The target is the PRC barrel domain of RimM, a ribosome maturation factor from Halalkalibacterium halodurans.

Target sequence: EGEFFYHEIIGCSVVTIAGEELGKVKEILSPGANDVWVVQCRRGGKDLLIPYIEQVVKQVDLEKQQITIEPMEGL

Its binding site spans several strands and loops, and the binder is an antibody Fv, numbered sequentially along each chain.

Starting design: VH: QVQLQESGPGLVKPSQTLSLTCSFSGFSLTDHRVAVGWIRQPSGKGLEWLAHIDHDDDKAYNPSLKSRLTISKDTSKNQVSLKITSVTAADTAVYFCARIHDLLRMIEDWGQGTLVTVSS VL: DIQMTQSTSSLSASVGDRVTITCRASQDVGMFLSWYQQKPGKAVKLLIYYTNLHGSGVPSRFSGSGSGTDYTLTISSLQQEDFATYFCLQGEDYPLTFGQGTKLEIK

The two are predicted to dock like this:
């Protein structure tokens, strides 16, 4: 529970808890104790780097290929 | 197990070129988001990032030193080298090799460091 | 260049204390803030990356926080092995720049 294969997460849409669609996961970074998910933003611009921690990632729905996040201050 | 080891001359005379080599094991420059680079610490002073290089030969240099720095790699030997031209006493420092994450831009692993003294 | 300031160069504490070390950036560095531990005779160790994520094998008593220009490293219950010098590093923009360090000493 809470463990995913990388191919299951890459390509998922990322939305906020308020319903804003941010982009799609294009890459996963694993440099330490926590993974960081790289989101290619829908409107372009800088990639968004999402830490995979409970405070940020609220839901992963593999059936819909959708990830729901609550952004932290500083994101 | 990640290890980085610096090799350098110990003593260099002013105006000469300082050459450093980092030999590393436990990872490759071809690993995901890896760069290898150099940080120095003069005695009693803070840390200064100098340069790093990735497997695509993308290089970043500290602009305050850029005209004097050359970084290069040998991916098959797991080696990265740094040259600093026209050294002065201000270049006396401990030189660290480092594994750097090129997207998060932080230092994952450090070598033990090697002291280089610039003296007549 | 982004300047990183650790206003306290030296801090005295006892085993068991809660310790907070601060780092201030000259401009917004977002989440690109990391913390390192340096002890004489040992390799420098990554503690915290991306503001609050732990490096490999880092004890849970270490935590990072902050945003914008103000960042902290907290040690919740100081241990004997935690006496060391601590540095921050910003990775938002090149050149990568370090704070000058805070030395944590036995009281």
């Amino acid at each position: 529970e809470g463990e995913f294969f990388y191919h299951e997460i890459i390509g998922c849409s990322v939305v906020t808890i308020a319903g804003e669609e941010l982009g799609k996961v294009k890459e996963i970074l694993s440099p330490g104790a926590n993974d960081v998910w790289v989101v290619q933003c829908r409107r372009g611009g800088k990639d968004l780097l999402i830490p995979y921690i409970e405070q940020v990632v609220k839901q992963v729905d593999l059936e819909k290929q959708q990830i729901t996040i609550e952004p932290m201050e500083g994101l | 197990q990640v290890q980085l080891q610096e090799s350098g001359p110990g003593l260099v005379k002013p105006s000469q070129t300082l050459s450093l080599t980092c030999s590393f094991s436990g990872f490759s420059l071809t690993d995901h988001r890896v760069a290898v680079g150099w940080i120095r610490q003069p005695s009693g002073k803070g840390l200064e990032w100098l340069a790093h290089i990735d497997h695509d030969d993308d290089k970043a240099y500290n602009p305050s030193l850029k005209s004097r720095l050359t970084i290069s790699k040998d991916t098959s030997k797991n080696q990265v080298s740094l040259k600093i031209t026209s050294v002065t006493a201000a270049d006396t420092a401990v030189y660290f090799c480092a594994r750097i994450h090129d997207l998060l831009r932080m230092i994952e692993d450090w070598g033990q460091g090697t002291l280089v003294t610039v003296s007549s | 260049d982004i300047q990183m300031t650790q206003s306290t160069s030296s801090l005295s504490a006892s085993v068991g204390d809660r310790v907070t070390i601060t780092c201030r950036a000259s401009q917004d560095v977002g989440m690109f803030l990391s913390w390192y531990q340096q002890k004489p005779g040992k390799a420098v160790k990554l503690l915290i990356y991306y503001t609050n994520l732990h490096g490999s094998g880092v004890p849970s008593r270490f935590s990072g926080s902050g945003s914008g220009t103000d960042y902290t490293l907290t040690i919740s219950s100081l241990q004997q092995e935690d006496f060391a010098t601590y540095f921050c590093l910003q990775g938002e923009d090149y050149p990568l720049t370090f704070g000058q360090g805070t030395k944590l000493e036995i009281k």

Residues labelled VH or VL belong to the binder, and all others to the target. Initially, VH CDR-H1 meets Glu27, while CDR-H3 covers Leu29, Pro31 and Leu49. VL reaches the Pro31–Asn34 loop, Leu49, Pro51, Glu73 and Gly74. All structures and outcomes here are computed, with no experiment behind them. Each variant is compared with the parent, the best design so far.

Against the target, the VL Y49E/Y50H form is predicted to perform far worse than the parent. Framework VL Tyr49 originally lies against Pro31 and Gly32 and hydrogen-bonds to the Gly32 and Asn34 backbone. VL Tyr50, in CDR-L2, rests on Leu49 and bonds to its backbone. The variant cannot be placed reliably, but shorter, more polar side chains plausibly fail to combine packing with that reach.

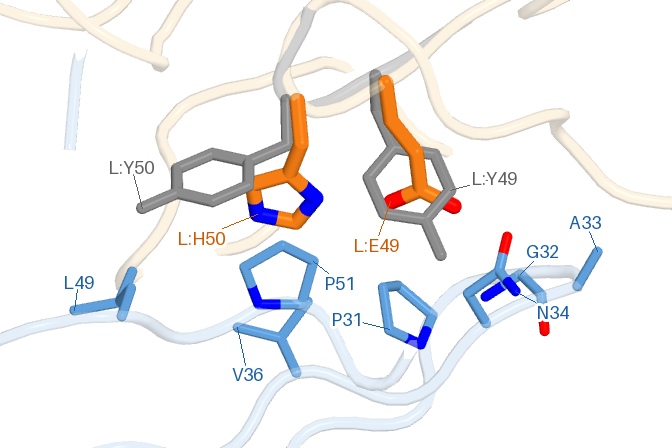
VL Y49E/Y50H is overlaid on the parent's pose near Pro31, Asn34 and Leu49, with old side chains gray, new ones orange and target residues blue. Here and below, any dashes link polar atoms that lie close in one sampled model; the discussion ignores those that don't recur across predictions.

The predicted effect of VH H32Y/H101L with VL F32Y is a large reduction in binding. In the parent, VH His32 hydrogen-bonds to Glu27, VH His101 contacts Leu29, and VL Phe32 contacts Leu49. With all three changed and no dependable pose, we cannot assign the blame.

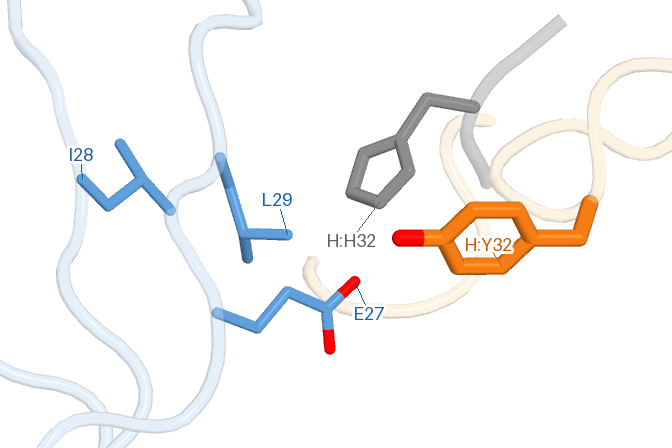
VH H32Y is overlaid on the parent's pose beside Glu27, Ile28 and Leu29.

The binder bearing VL N52Y is expected to engage the target about as tightly as the parent does. VL Asn52, in CDR-L2, only grazes Met72, whereas tyrosine settles against it, and VL Met31 gains Leu75. Extra contact here brings no clear benefit, so the parent stays.

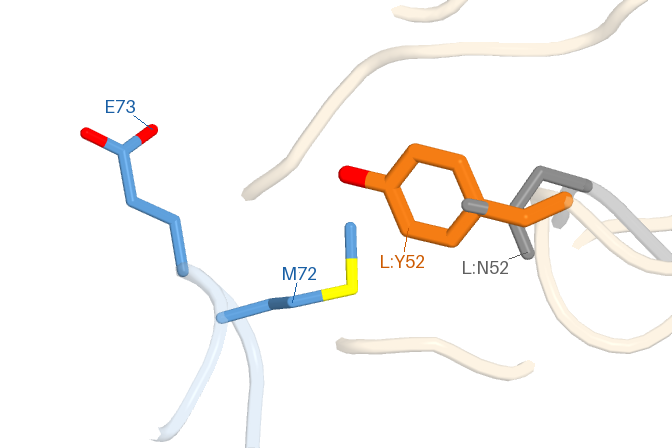
VL N52Y is shown with Met72 and Glu73.

The VL G30R/Y49M form performs worse than the parent in prediction. In CDR-L1, VL Gly30 merely brushes Gly74; arginine bonds to the Asp47 backbone but presses its positive charge close to Lys46. VL Met49 keeps the Pro31 contact but, lacking a hydroxyl, loses the tyrosine's backbone bonds. VH Met106 also leaves Pro31. Repulsion and lost hydrogen bonds could both contribute.

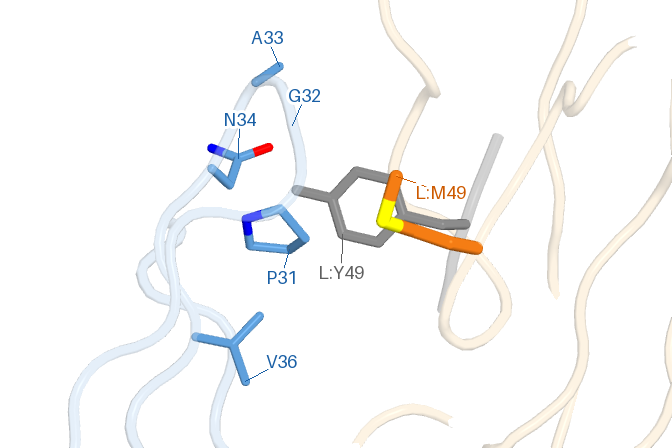
VL Y49M is shown beside the loop from Pro31 to Asn34.

The modelled effect of VL F32M/Y50S on binding is a large reduction. Both original rings lie against Leu49, and serine is probably too short to replace the tyrosine's backbone bond. Losing this aromatic cover is a reasonable explanation, though the new pose is too uncertain to inspect.

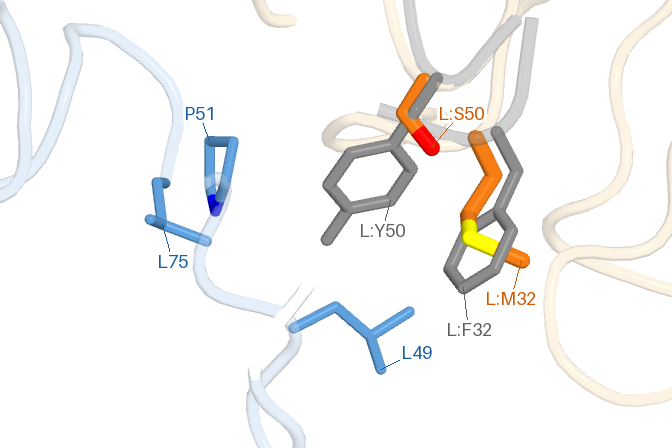
VL F32M/Y50S is shown with Leu49, Pro51 and Leu75.

With VL G30V/G55P, the binder is predicted to engage the target far less tightly than the parent does. The glycines only skim Gly74 and Ala33, respectively, and the variant has no trustworthy pose. Contacts explain little here. Glycine allows backbone shapes that valine and proline resist, so either substitution might distort its loop.

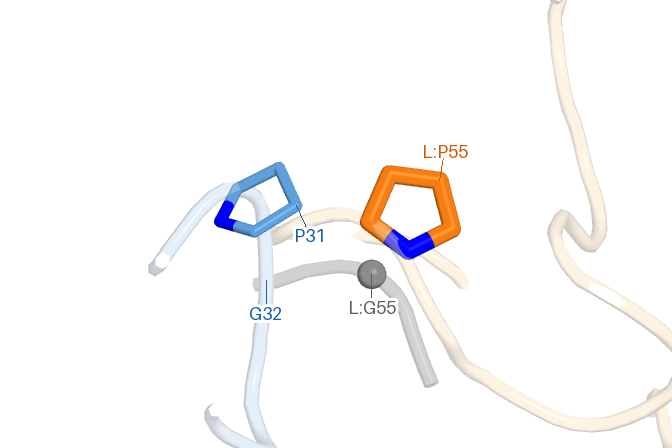
VL G55P is shown near Pro31 and Gly32.

The form combining VH E108L and VL L53I is computed to perform far worse than the parent. VH Glu108, in CDR-H3, sits at the edge of Pro31, while VL Leu53, in CDR-L2, fits against Asn34 and Pro51. Isoleucine branches closer to the backbone and may spoil that fit, but no reliable pose emerges to test the idea.

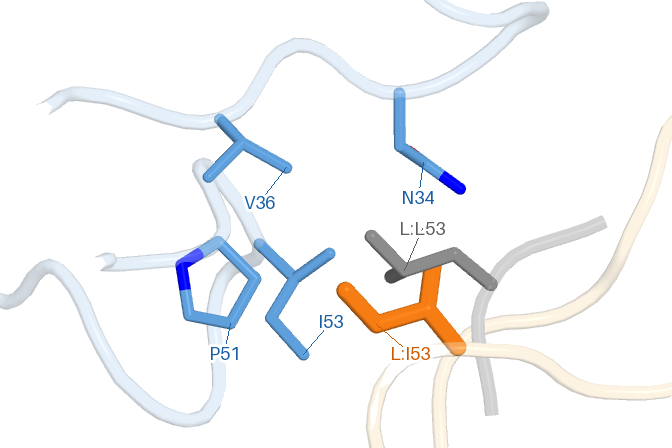
VL L53I is shown among Asn34, Val36, Pro51 and Ile53.

The predicted effect of VH D54N/E108L on binding is an improvement, and this becomes the parent. VH Leu108 makes a fuller contact with the nonpolar ring of Pro31 than glutamate did. VH position 54, in CDR-H2, has no lasting target contact before or after. We cannot divide the credit, but tolerance of VH Leu108 casts suspicion on VL L53I in the previous variant.

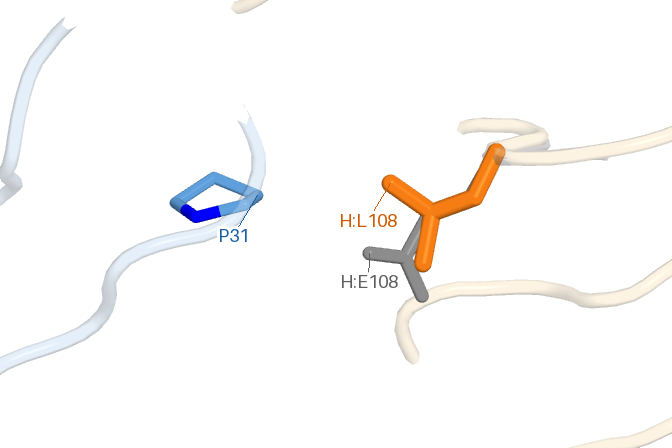
VH E108L is shown beside Pro31.

The binder bearing VH L108E and VL D93S/Y94D is expected to engage the target more tightly than the parent does, and all three substitutions carry forward. Restored VH Glu108 again only grazes Pro31, so leucine there is dispensable. The CDR-L3 positions make no sustained target contact in either form. Elsewhere, VH Arg33 trades its Glu27 salt bridge for contact with Leu29, VH His101 gains Pro31, and VH Leu104 gains Val36. Better seating on this hydrophobic patch may explain the gain, though no single substitution can be credited.

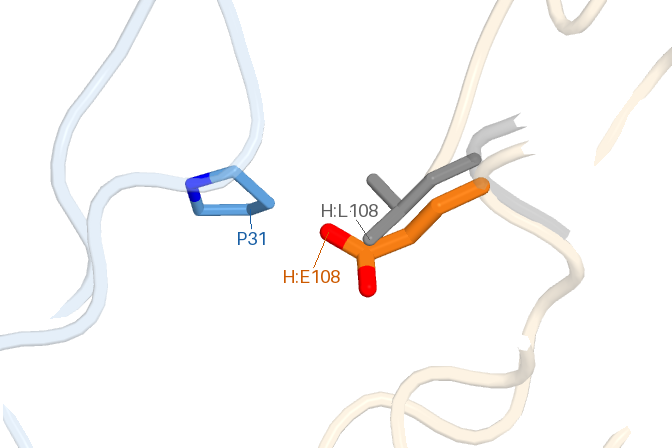
VH L108E is shown beside Pro31.

The VL N52P form is predicted to perform better than the parent and takes its place. VL Asn52 lightly touches Ile53, Gln55 and Met72; proline retains only the slight Ile53 contact, and VL Tyr50 loses Leu75. The contacts do not explain the gain, which may instead reflect the shape of CDR-L2.

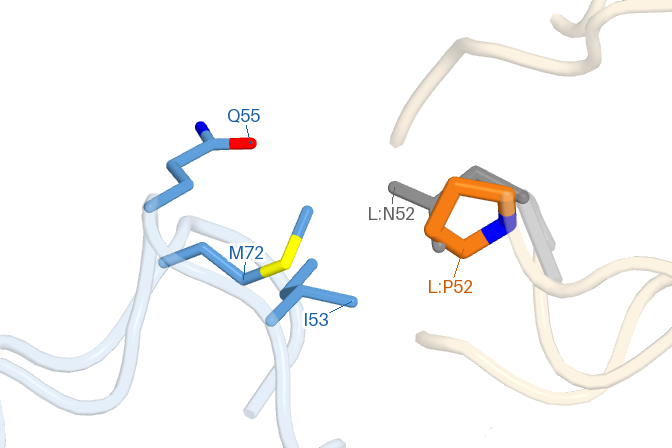
VL N52P is shown with Ile53, Gln55 and Met72.

The computed effect of VL Y50I on binding is a large reduction. Tyrosine covers Leu49 and Pro51 and bonds to the Leu49 backbone, whereas isoleucine just brushes Pro51. VH Leu104 and VL Met31 move onto Leu49, but VL Met31 loses Met72 and Gly74, and VH His101 loses Pro31. This lone substitution suggests that hydrophobicity cannot replace a long ring tipped with a hydroxyl, consistent with the earlier histidine and serine variants.

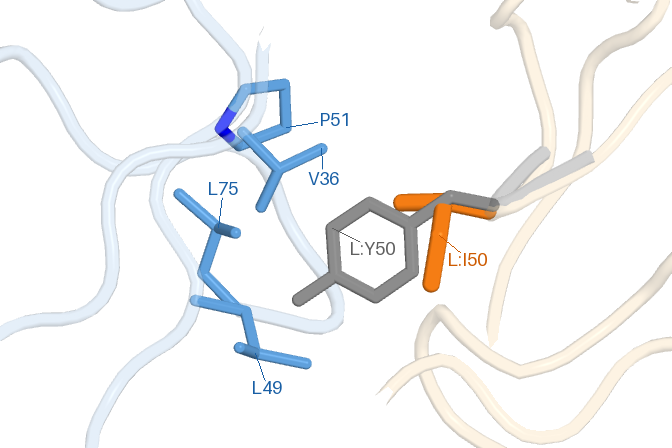
VL Y50I is shown with Val36, Leu49, Pro51 and Leu75.

With VH E108D, the binder is modelled as engaging the target less tightly than the parent does. Aspartate keeps the charge but is one methylene shorter, and the light Pro31 contact disappears. Since glutamate and leucine both reach Pro31, reach may matter more than charge here.

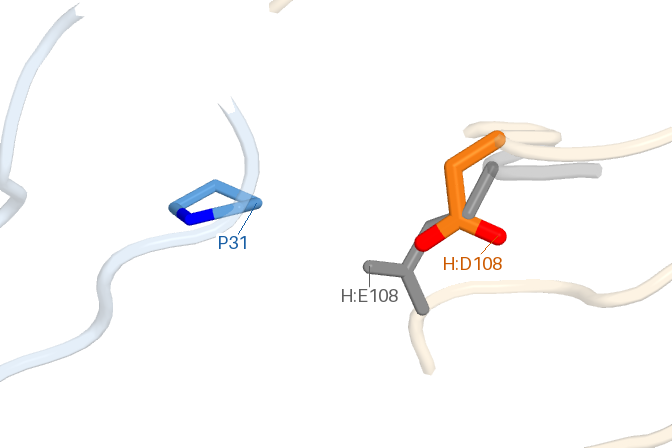
VH E108D is shown near Pro31.

The form with VH D56N and VL P52L is predicted to perform on a par with the parent, which is retained. VH position 56, in CDR-H2, stays clear of the target. VL Leu52 lies against Ile53 and Met72 more fully than proline, and VL Tyr50 regains Leu75, but VL His54 loses a backbone hydrogen bond to Asn34. These changes may cancel.

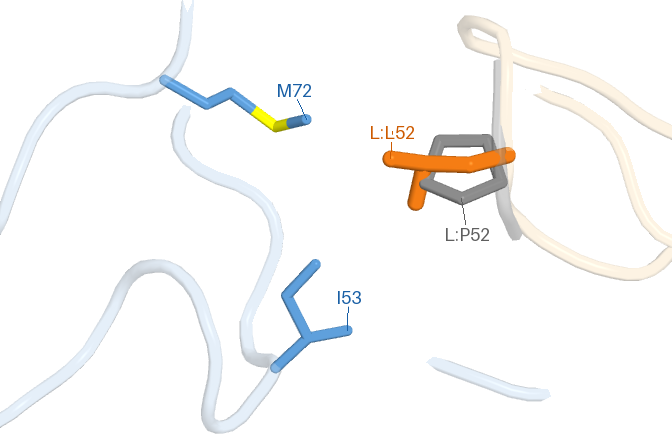
VL P52L is shown with Ile53 and Met72.

The expected effect of VH L104N with VL S56N is a large reduction in binding. VH Leu104, in CDR-H3, nestles among Leu29, Pro31 and Val36, which polar asparagine only skims. In CDR-L2, VL Asn56 contacts Gly32 more firmly than serine did. Lost hydrophobic packing is the likelier cause, although the substitutions are not tested separately.

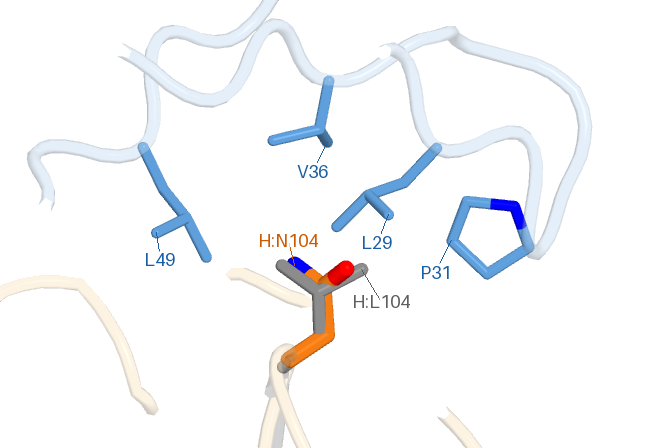
VH L104N is shown among Leu29, Pro31, Val36 and Leu49.

The binder bearing VH R33E is predicted to engage the target far less tightly than the parent does. Arginine, in CDR-H1, lies along Leu29, while glutamate holds no target contact. VH His101 also loses Pro31, and new contacts from VH Leu103 to Leu49 and VL Pro52 to Met72 do not compensate. The parent already lacks the Glu27 salt bridge, so lost packing, perhaps with repulsion from Glu27, is the more plausible cause.

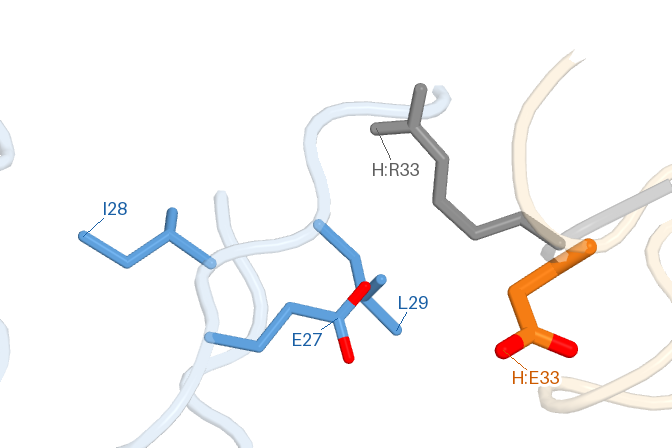
VH R33E is shown with Glu27, Ile28 and Leu29.

The form with VH T30S and VL P52L performs on a par with the parent in prediction, and is not kept. Neither threonine nor serine at this CDR-H1 position holds the target. VL Leu52 again contacts Ile53 and Met72, with VL Tyr50 gaining Leu75 and VL His54 losing its Asn34 bond. The repetition suggests that this trade belongs to the leucine.

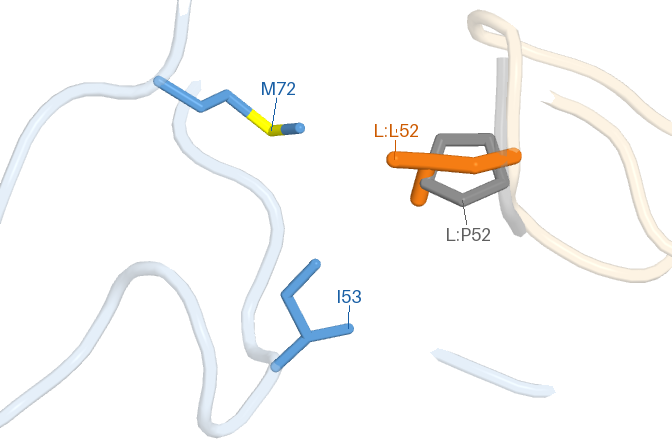
VL P52L is drawn beside Ile53 and Met72.

The best design overall carries VH D54N and VL N52P/D93S/Y94D. It is predicted to bind far better than the start, with a confidently modelled interface.

Final design: VH: QVQLQESGPGLVKPSQTLSLTCSFSGFSLTDHRVAVGWIRQPSGKGLEWLAHINHDDDKAYNPSLKSRLTISKDTSKNQVSLKITSVTAADTAVYFCARIHDLLRMIEDWGQGTLVTVSS VL: DIQMTQSTSSLSASVGDRVTITCRASQDVGMFLSWYQQKPGKAVKLLIYYTPLHGSGVPSRFSGSGSGTDYTLTISSLQQEDFATYFCLQGESDPLTFGQGTKLEIK

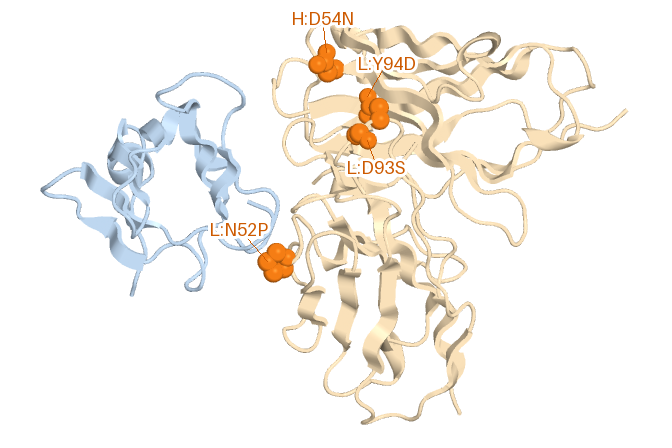
The final complex shows the target in pale blue, the binder in pale orange and side chains differing from the start as orange spheres.

The predictions favor nonpolar cover over Leu29, Pro31 and Val36, centred on VH Leu104 and supported by VH His101, Leu103 and Met106. Beside it, they favor long, positive VH Arg33 against Leu29, with VH His32 bonding to Glu27. On VL, Tyr50 has the clearest support, pairing a ring against Leu49 and Pro51 with a backbone hydrogen bond. VL Tyr49 plays a similar role at the Pro31–Asn34 loop. Keeping it, VL Phe32, VL Leu53 and the glycines at VL 30 and 55 is favored, though that evidence comes from combined substitutions.

At the margins, the predictions favor proline at VL 52, with leucine apparently comparable, and a side chain at VH 108 that reaches Pro31. They argue against an acid at VH 33 or loss of the VL 50 tyrosine and, less certainly, against a polar VH 104 or positive charge beside Lys46. Added contact around Met72 offers no predicted gain by itself.